Tuning a minibinder against a bacterial anticodon-binding domain

The starting design is a 63-residue minibinder with three helices, two of which lie against the target, a bacterial anticodon-binding domain-containing protein.

Target sequence: MLAFLCDAYDEEPDKDEIRVLLHFHPSLAPYKAAVLPLSRREPLVKMAKDVYDELRKCWMVSYDDAQSVGRRYRRQDEIGTPFCITVDFQSLEDNQVTIRERDSMNQIRIPIAELQKTLTAKLAGEDLFILPPGGQVWKVEKEV

Starting binder: RMSLKAQVYQLQYRMAMVDAPEDMLDELYESWKIVNNPDATDADRAAVRAALDRLRRRLAPLQ

This is the structural model for those sequences.
């Protein structure tokens, strides 16, 4: 246990802060994914809990709706969770969620219907940017 | 030029990346409901534009 923690522990710059994370291989991570609603608005929480209930049939999955999503990402990075799944306002319309990869902080957006199959592949080591049908690389900062 | 709906979705993600107060997310949620209402009036859309401008101003110091 201790040797794995020492090998996995890392600190990275993130804007004006230091990001602390555990680079656990997915097989060693206590939680395989975390499910996060964007905010505690009832429609988002309901959808996020539905996603959580389905995923926890397959893996150890956590649910976290406290504080900002960014702080929740940091909490999951600190305990080595490899993927965070976020339900946002757009999910209520398009039935898609984002998956954030711990090590790269890169994200994709995929249909909920593809989530279990996609997460299975990503936990097995598939590159994040290999997308299921309907998926896309997720970038928020595209400004005209 | 981005549509109001696209602006709402851009702002939600920017707010998720900072410690935006819950009232900012509440105001964004109200704007989301309006932009997804097919019966929204021009006055409703103008109110959303004003709300999104306020949110951008509040968001700038948090980033």
């Amino acid at each position: 246990m201790l040797a794995f923690l020492c090998d996995a522990y890392d600190e990275e710059p993130d804007k004006d802060e230091i990001r602390v994370l555990l680079h656990f291989h997915p097989s060693l991570a206590p939680y395989k994914a975390a499910v996060l609603p964007l905010s505690r608005r009832e429609p988002l929480v309901k959808m996020a809990k539905d996603v959580y209930d389905e995923l926890r049939k397959c893996w150890m999955v956590s649910y976290d709706d406290a504080q900002s999503v960014g702080r929740r990402y940091r909490r999951q990075d600190e305990i080595g969770t490899p993927f965070c799944i976020t339900v946002d306002f757009q999910s209520l319309e398009d039935n898609q969620v984002t998956i954030r990869e711990r090590d790269s902080m890169n994200q994709i957006r995929i249909p909920i219907a593809e989530l279990q199959k996609t997460l299975t592949a990503k936990l097995a080591g598939e590159d994040l940017f290999i997308l299921p049908p309907g998926g896309q690389v997720w970038k928020v900062e595209k400004e005209v | 030029r981005m549509s109001l709906k696209a602006q709402v979705y851009q702002l939600q993600y920017r707010m998720a990346m900072v410690d935006a107060p819950e009232d900012m997310l509440d105001e964004l949620y109200e704007s989301w409901k309006i932009v997804n209402n097919p019966d929204a009036t021009d006055a409703d859309r103008a109110a959303v534009r004003a709300a999104l401008d306020r949110l951008r101003r509040r968001l700038a110091p948090l980033q």

On the binder's first helix, K5 and Y9 bond to target E93, Q12 nestles among target L38, D88 and F89, and Y13 leans on target W138 and V140. A16 meets target V69 and G70, and D19, in the following loop, reaches target S68 and R71. On the second helix, E22 and D26 face the positive charges of target R40 and R41, while L28, Y29 and W32 gather around target F89.

Every structure here is computed, and every verdict rests on a predicted interface score rather than a measured affinity. Each mutant is built from the best design so far, called the parent, and compared with it. Residues belong to the binder unless marked as the target's.

1. What does Y9L+Y13R+Y29Q do? It lowers predicted affinity. L9 keeps the tyrosine's contact with target Q90 but loses target F89 and the hydrogen bond to target E93. R13 only grazes target W138, and Q29 holds target F89 while letting go of target R41 and P43. Losing broad aromatic surfaces probably hurts, though no single mutation can be blamed.

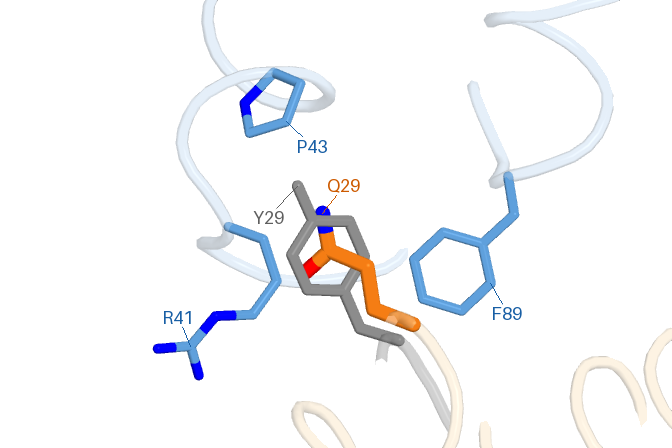
Y29Q beside target R41, P43 and F89, with the old side chain in gray, the new one in orange and target residues in blue. In every panel, a dashed line is a polar contact in that particular model; only those that persist from model to model count as bonds in the text.

2. How does W32V fare, on the second helix? Predicted affinity is about the same, and the parent is kept. Tryptophan covers target F89 and L92, whereas the small valine touches target F89 and Q90. The binder shifts, losing the salt bridge from K5 to target E93, while Q10 gains hydrogen bonds to the backbone of target K139 and E141. These may offset the missing ring.

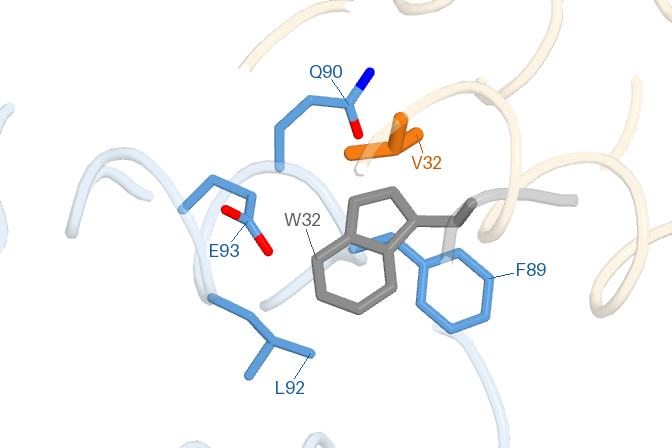
W32V next to target F89, Q90, L92 and E93.

3. What about K5M+D19S+N36D? This mutant is a poorer predicted binder. M5 cannot form the salt bridge to target E93, and D36 places a negative charge near that same glutamate. In the loop, S19 bonds to the backbone of target S68 but gives up the salt bridge to target R71. Each mutation plausibly worsens the charge match.

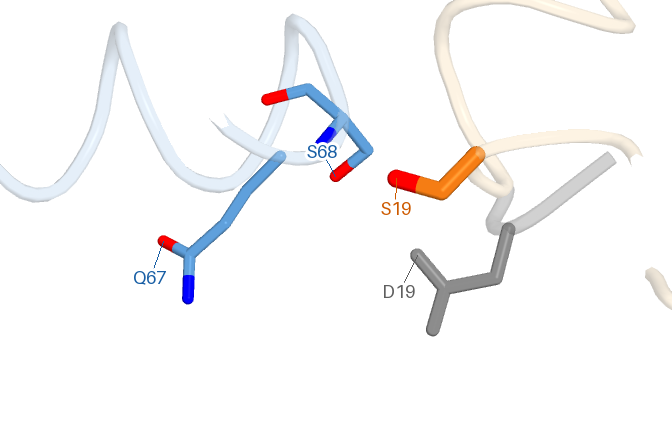
D19S near target Q67 and S68, with the old binder laid onto the new pose.

4. Where does A16V+D26Y+W32Y land? It is inferior by the score. A16 has a backbone hydrogen bond to target G70 and rests on target V69, but the branched valine merely brushes target L38. Y26 trades a salt bridge to target R41 for packing. Y32 retains target F89 and L92 and adds a hydrogen bond to target E93, so the cost may lie with the other two mutations, although neither is tested alone.

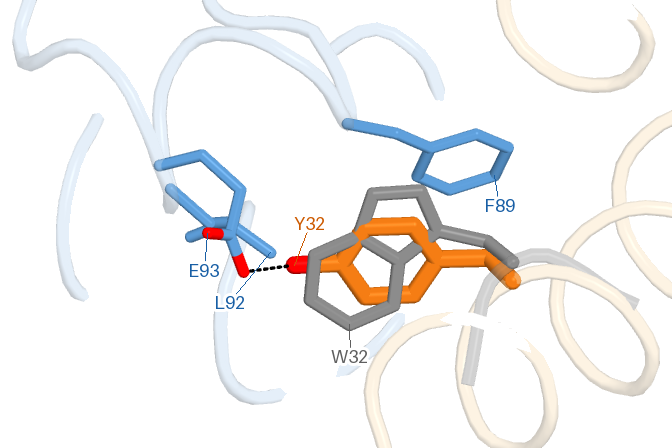
W32Y alongside target F89, L92 and E93.

5. What happens with Q12V+Y13M+D19T? The modelled interaction gets far weaker, and the binder can no longer be placed reliably. The parent's contacts suggest why: valine lacks the amide that bonds to the backbone of target F89, methionine has no ring to lay on target W138, and threonine has no charge to pair with target R71.

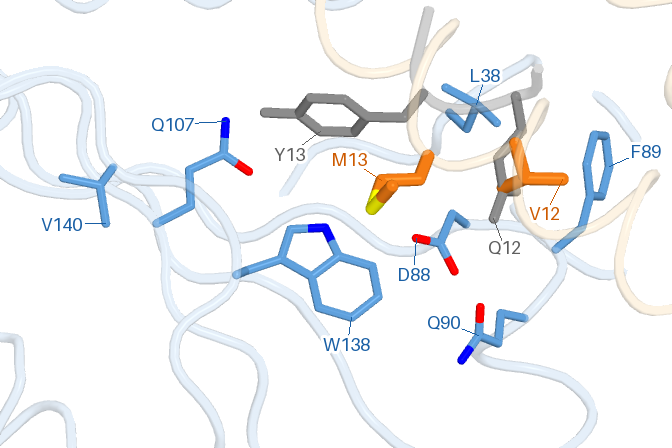
Q12V and Y13M among target residues including L38, D88, F89, W138 and V140.

6. How does K5Y+V18Y+W32L compare? Predicted affinity is lower, with no trustworthy pose to inspect. The mutations remove the charge facing target E93, add bulk at a loop position that hardly reaches target S68, and shrink the side chain covering target F89 and L92. Any of these could contribute.

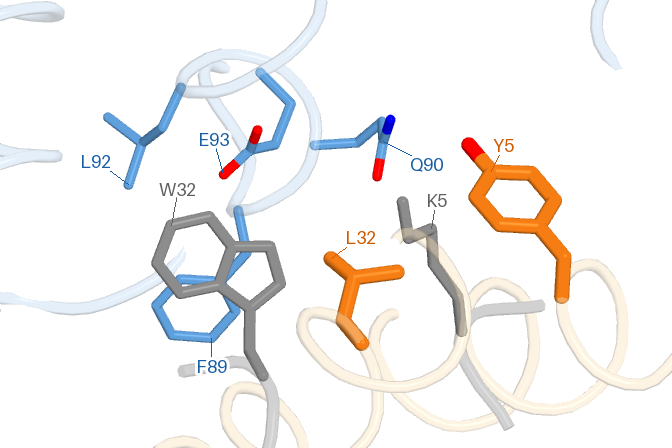
W32L and K5Y with target F89, Q90, L92 and E93.

7. What does W32M do on its own? It makes a poorer predicted binder. Methionine still meets target F89 but misses target L92, and nearby L28 loses its own contact with target F89. Size alone cannot explain this, since the smaller valine is tolerated. The difference may be that the methionine mutant gains no compensating bonds elsewhere.

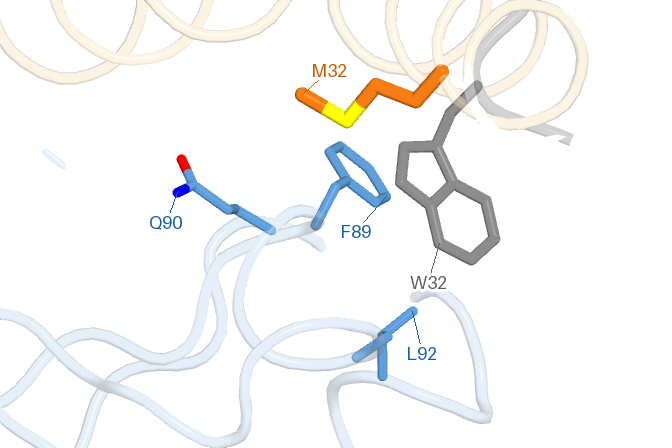
W32M beside target F89, Q90 and L92.

8. And D19E, in the loop? The modelled interaction is essentially unchanged, so the parent stays. The longer glutamate keeps the packing and salt bridge with target R71 but drops the hydrogen bond to target S68. That bond appears dispensable in this setting.

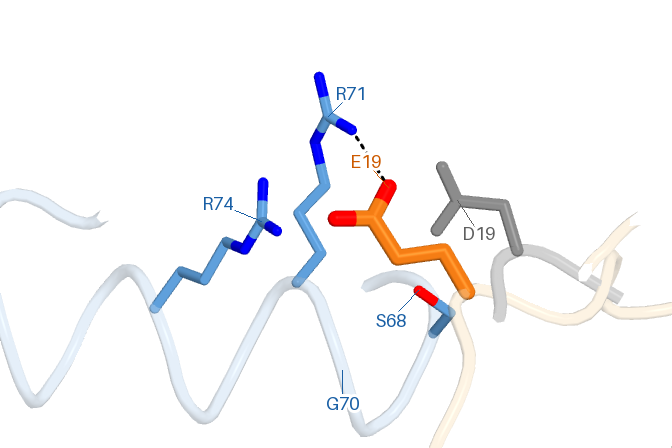
D19E near target S68, G70, R71 and R74.

9. What comes of W32Q+N36H+P61A? The mutant is inferior by the score, and its placement on the target is uncertain. A polar glutamine seems a poor match for target F89 and L92, which the tryptophan covers. In the parent, N36 only skims target E93 and P61, on the third helix, has no lasting target contact, but effects from those mutations cannot be excluded.

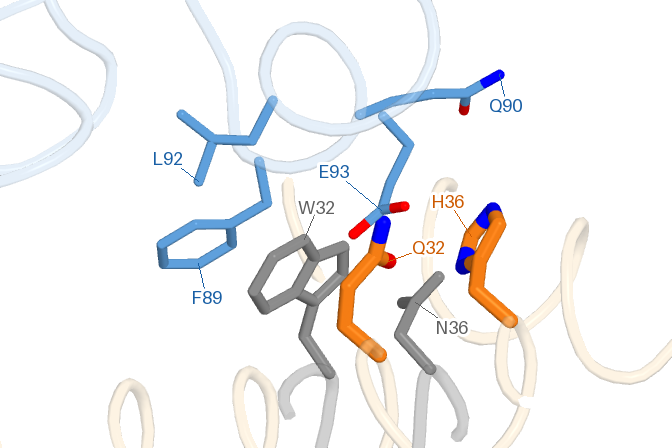
W32Q and N36H with target F89, Q90, L92 and E93.

10. How does the first helix take Y13L? The modelled interaction gets weaker. Leucine sits against target W138 and V140 just as tyrosine does, and the binder even gains contacts elsewhere, so the contacts do not explain the result. Perhaps a flat ring fits the target tryptophan better than a branched chain does.

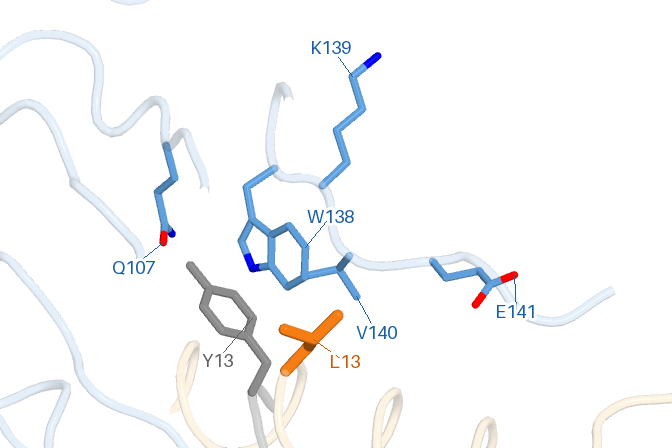
Y13L beside target Q107, W138, K139, V140 and E141.

11. What follows from the charge reversal D26R? Predicted affinity holds about level, and the starting design remains the parent. Aspartate forms a salt bridge with target R41, which the new arginine scarcely touches. That pairing seems to add little, as is often true of salt bridges that compete with water.

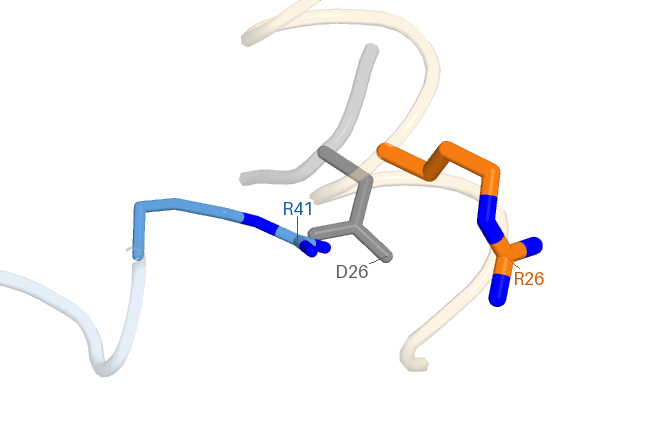
D26R and target R41.

12. What does D19H bring? Predicted affinity is higher, and this mutant becomes the parent. Histidine gives up the salt bridge to target R71, instead resting on target G70 and hydrogen bonding to the backbone of target R71. Elsewhere, Y13 gains target K139, and E22 gains target S39 and the backbone of target R40. A closer fit to the target's main chain may outweigh the lost charge pair.

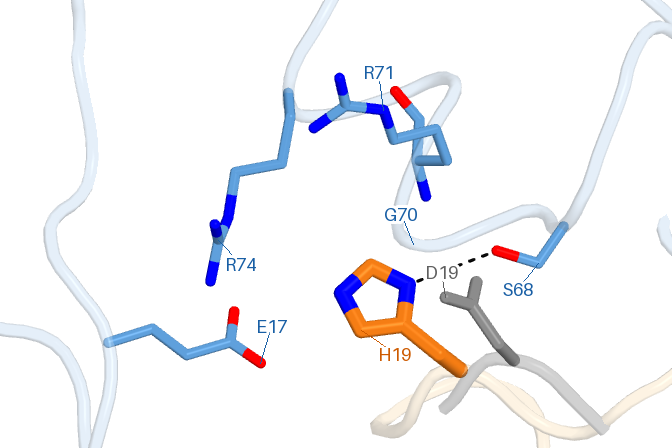
D19H among target residues including S68, G70, R71 and R74.

13. How does M17Q fare, near the end of the first helix? It is a better predicted binder and is carried forward along with H19. Methionine simply lies against target K139, while glutamine keeps that contact and adds a hydrogen bond. An amide is a natural partner for lysine, which may explain the gain, even as D26 loses its salt bridge to target R41.

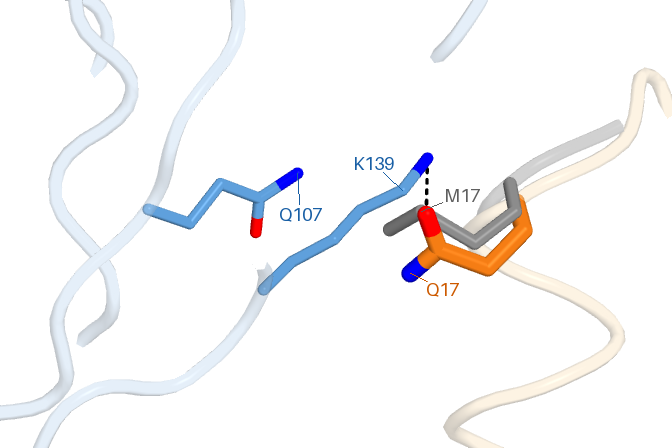
M17Q next to target Q107 and K139.

14. What is the effect of A16S+H19D+W32V? The modelled interaction gets weaker. S16, like the parent's alanine, makes only glancing contact. D19 keeps the hydrogen bond to target S68 but lacks histidine's packing on target G70 and R71. V32 loses target L92 and a bond to the backbone of target F89, while K5 and Y9 lose their bonds to target E93. The losses are too scattered to assign to one mutation.

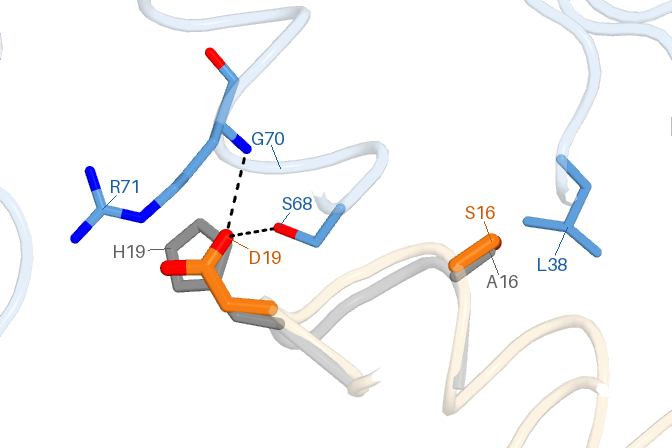
H19D and A16S with target L38, S68, G70 and R71.

15. What about Q12N, which shortens a side chain by one carbon? Predicted affinity is far lower, and no dependable pose emerges. The parent's glutamine fits among target L38, D88 and F89, hydrogen bonding to target D88 and the backbone of target F89 and Q90. With this parent's neighboring residues, the shorter amide may be unable to reach those partners.

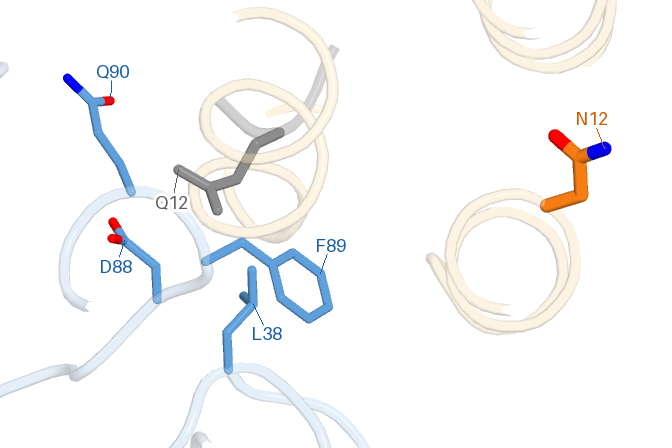
Q12N near target L38, D88, F89 and Q90, with the mutant laid onto the parent's pose.

16. How does the combination Q12N+A16S+H19D do? It is superior by the score and becomes the parent. N12 bonds to target D88 and the backbone of target F89. It no longer touches target L38, but S16 now settles against that leucine. D19 keeps target S68 and G70, bonds to the backbone of target R71 and forms a salt bridge with target R74, while Q17 gains a hydrogen bond to target Q107. All three mutations have appeared in poorer mutants, so they seem to depend on context, perhaps with serine covering what the shorter asparagine leaves open.

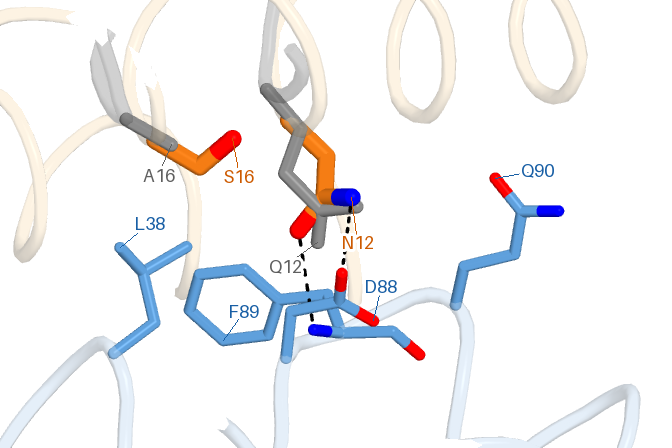
Q12N and A16S beside target L38, D88, F89 and Q90.

17. Where does N12Q+E22D+W32I leave things? It is a much poorer predicted binder. Q12 still bonds to target D88 and the backbone of target F89, but the shorter D22 loses the salt bridge to target R40, and I32 misses target L92. The binder also shifts, breaking the hydrogen bonds from Y13 to the backbone of target W138 and from Q17 to target Q107. Several losses probably add up.

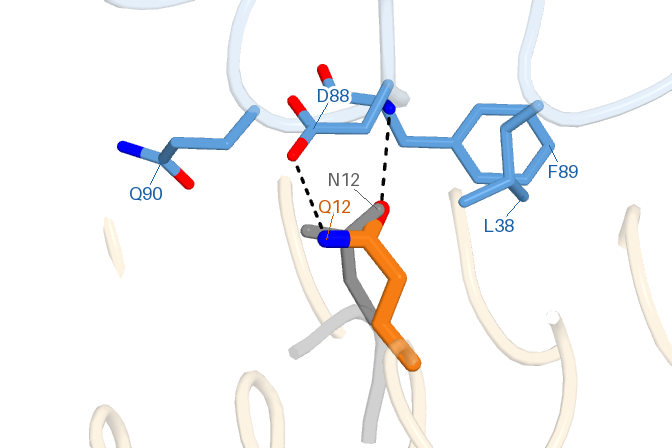
N12Q with target L38, D88, F89 and Q90.

18. What happens with N12Q+E22D+A43D? The modelled interaction gets far weaker. Q12 is well connected around target D88 and F89, but D22 falls out of contact, and position 43, on the third helix, has no stable target partner before or after. Y13 and Q17 lose the same hydrogen bonds as in the previous mutant, this time with W32 intact. That points toward the shared N12Q+E22D pair, without separating the two.

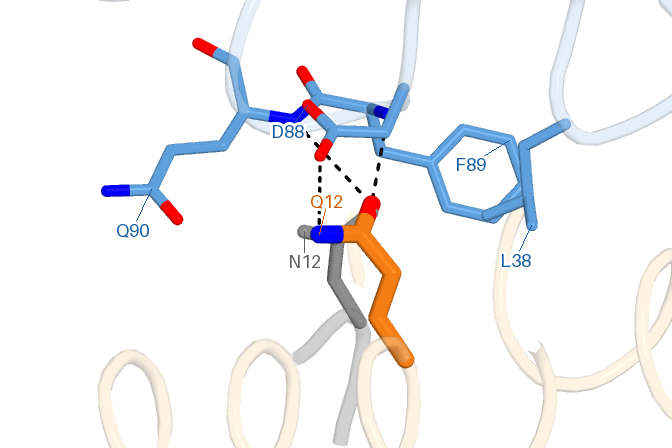
N12Q amid target L38, D88, F89 and Q90.

The best design overall is mutant 16, a far better predicted binder than the start, with a confidently modelled interface. It differs from the start by Q12N+A16S+M17Q, since position 19 has returned to aspartate.

Final binder: RMSLKAQVYQLNYRMSQVDAPEDMLDELYESWKIVNNPDATDADRAAVRAALDRLRRRLAPLQ

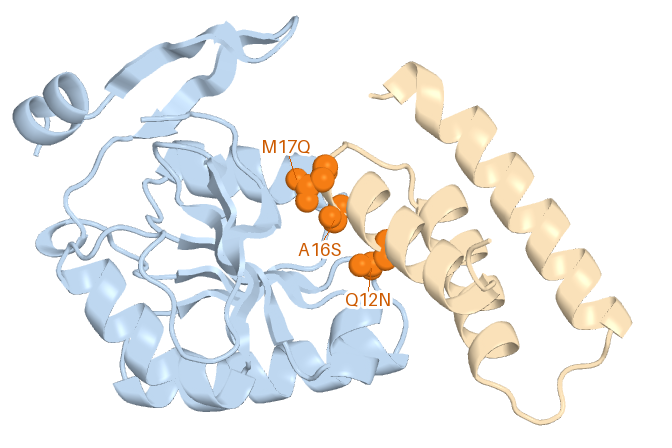
The whole final complex, with the target in pale blue, the binder in pale orange and the side chains that differ from the start as orange spheres.

So what does this target want? The predictions favor a largely aromatic cover for target F89, supplied by Y9, L28, Y29 and W32, together with a tyrosine at position 13 against target W138. Leucine at 13 and methionine at 32 each lower predicted affinity. Valine at 32 breaks even only as a single mutation of the starting design, with a shifted pose.

Beside that cover, the predictions favor polar side chains chosen as a set. Position 12 suits an amide that bonds to target D88 and the backbone of target F89: glutamine alongside A16 and H19 or, better, asparagine alongside S16 and D19. Glutamine at 17 suits target Q107 and K139. Position 19 does best when it fits against target G70 and the backbone of target R71, which histidine or aspartate can do depending on its neighbors.

Charges appear to matter unevenly. Position 26 tolerates reversal, whereas glutamate at 22, long enough to reach target R40, looks worth keeping, although it is never changed alone. The predictions argue against stripping the interface tyrosines or shortening position 12 by itself and, more tentatively, against placing a branched side chain at 16 or a negative charge beside target E93.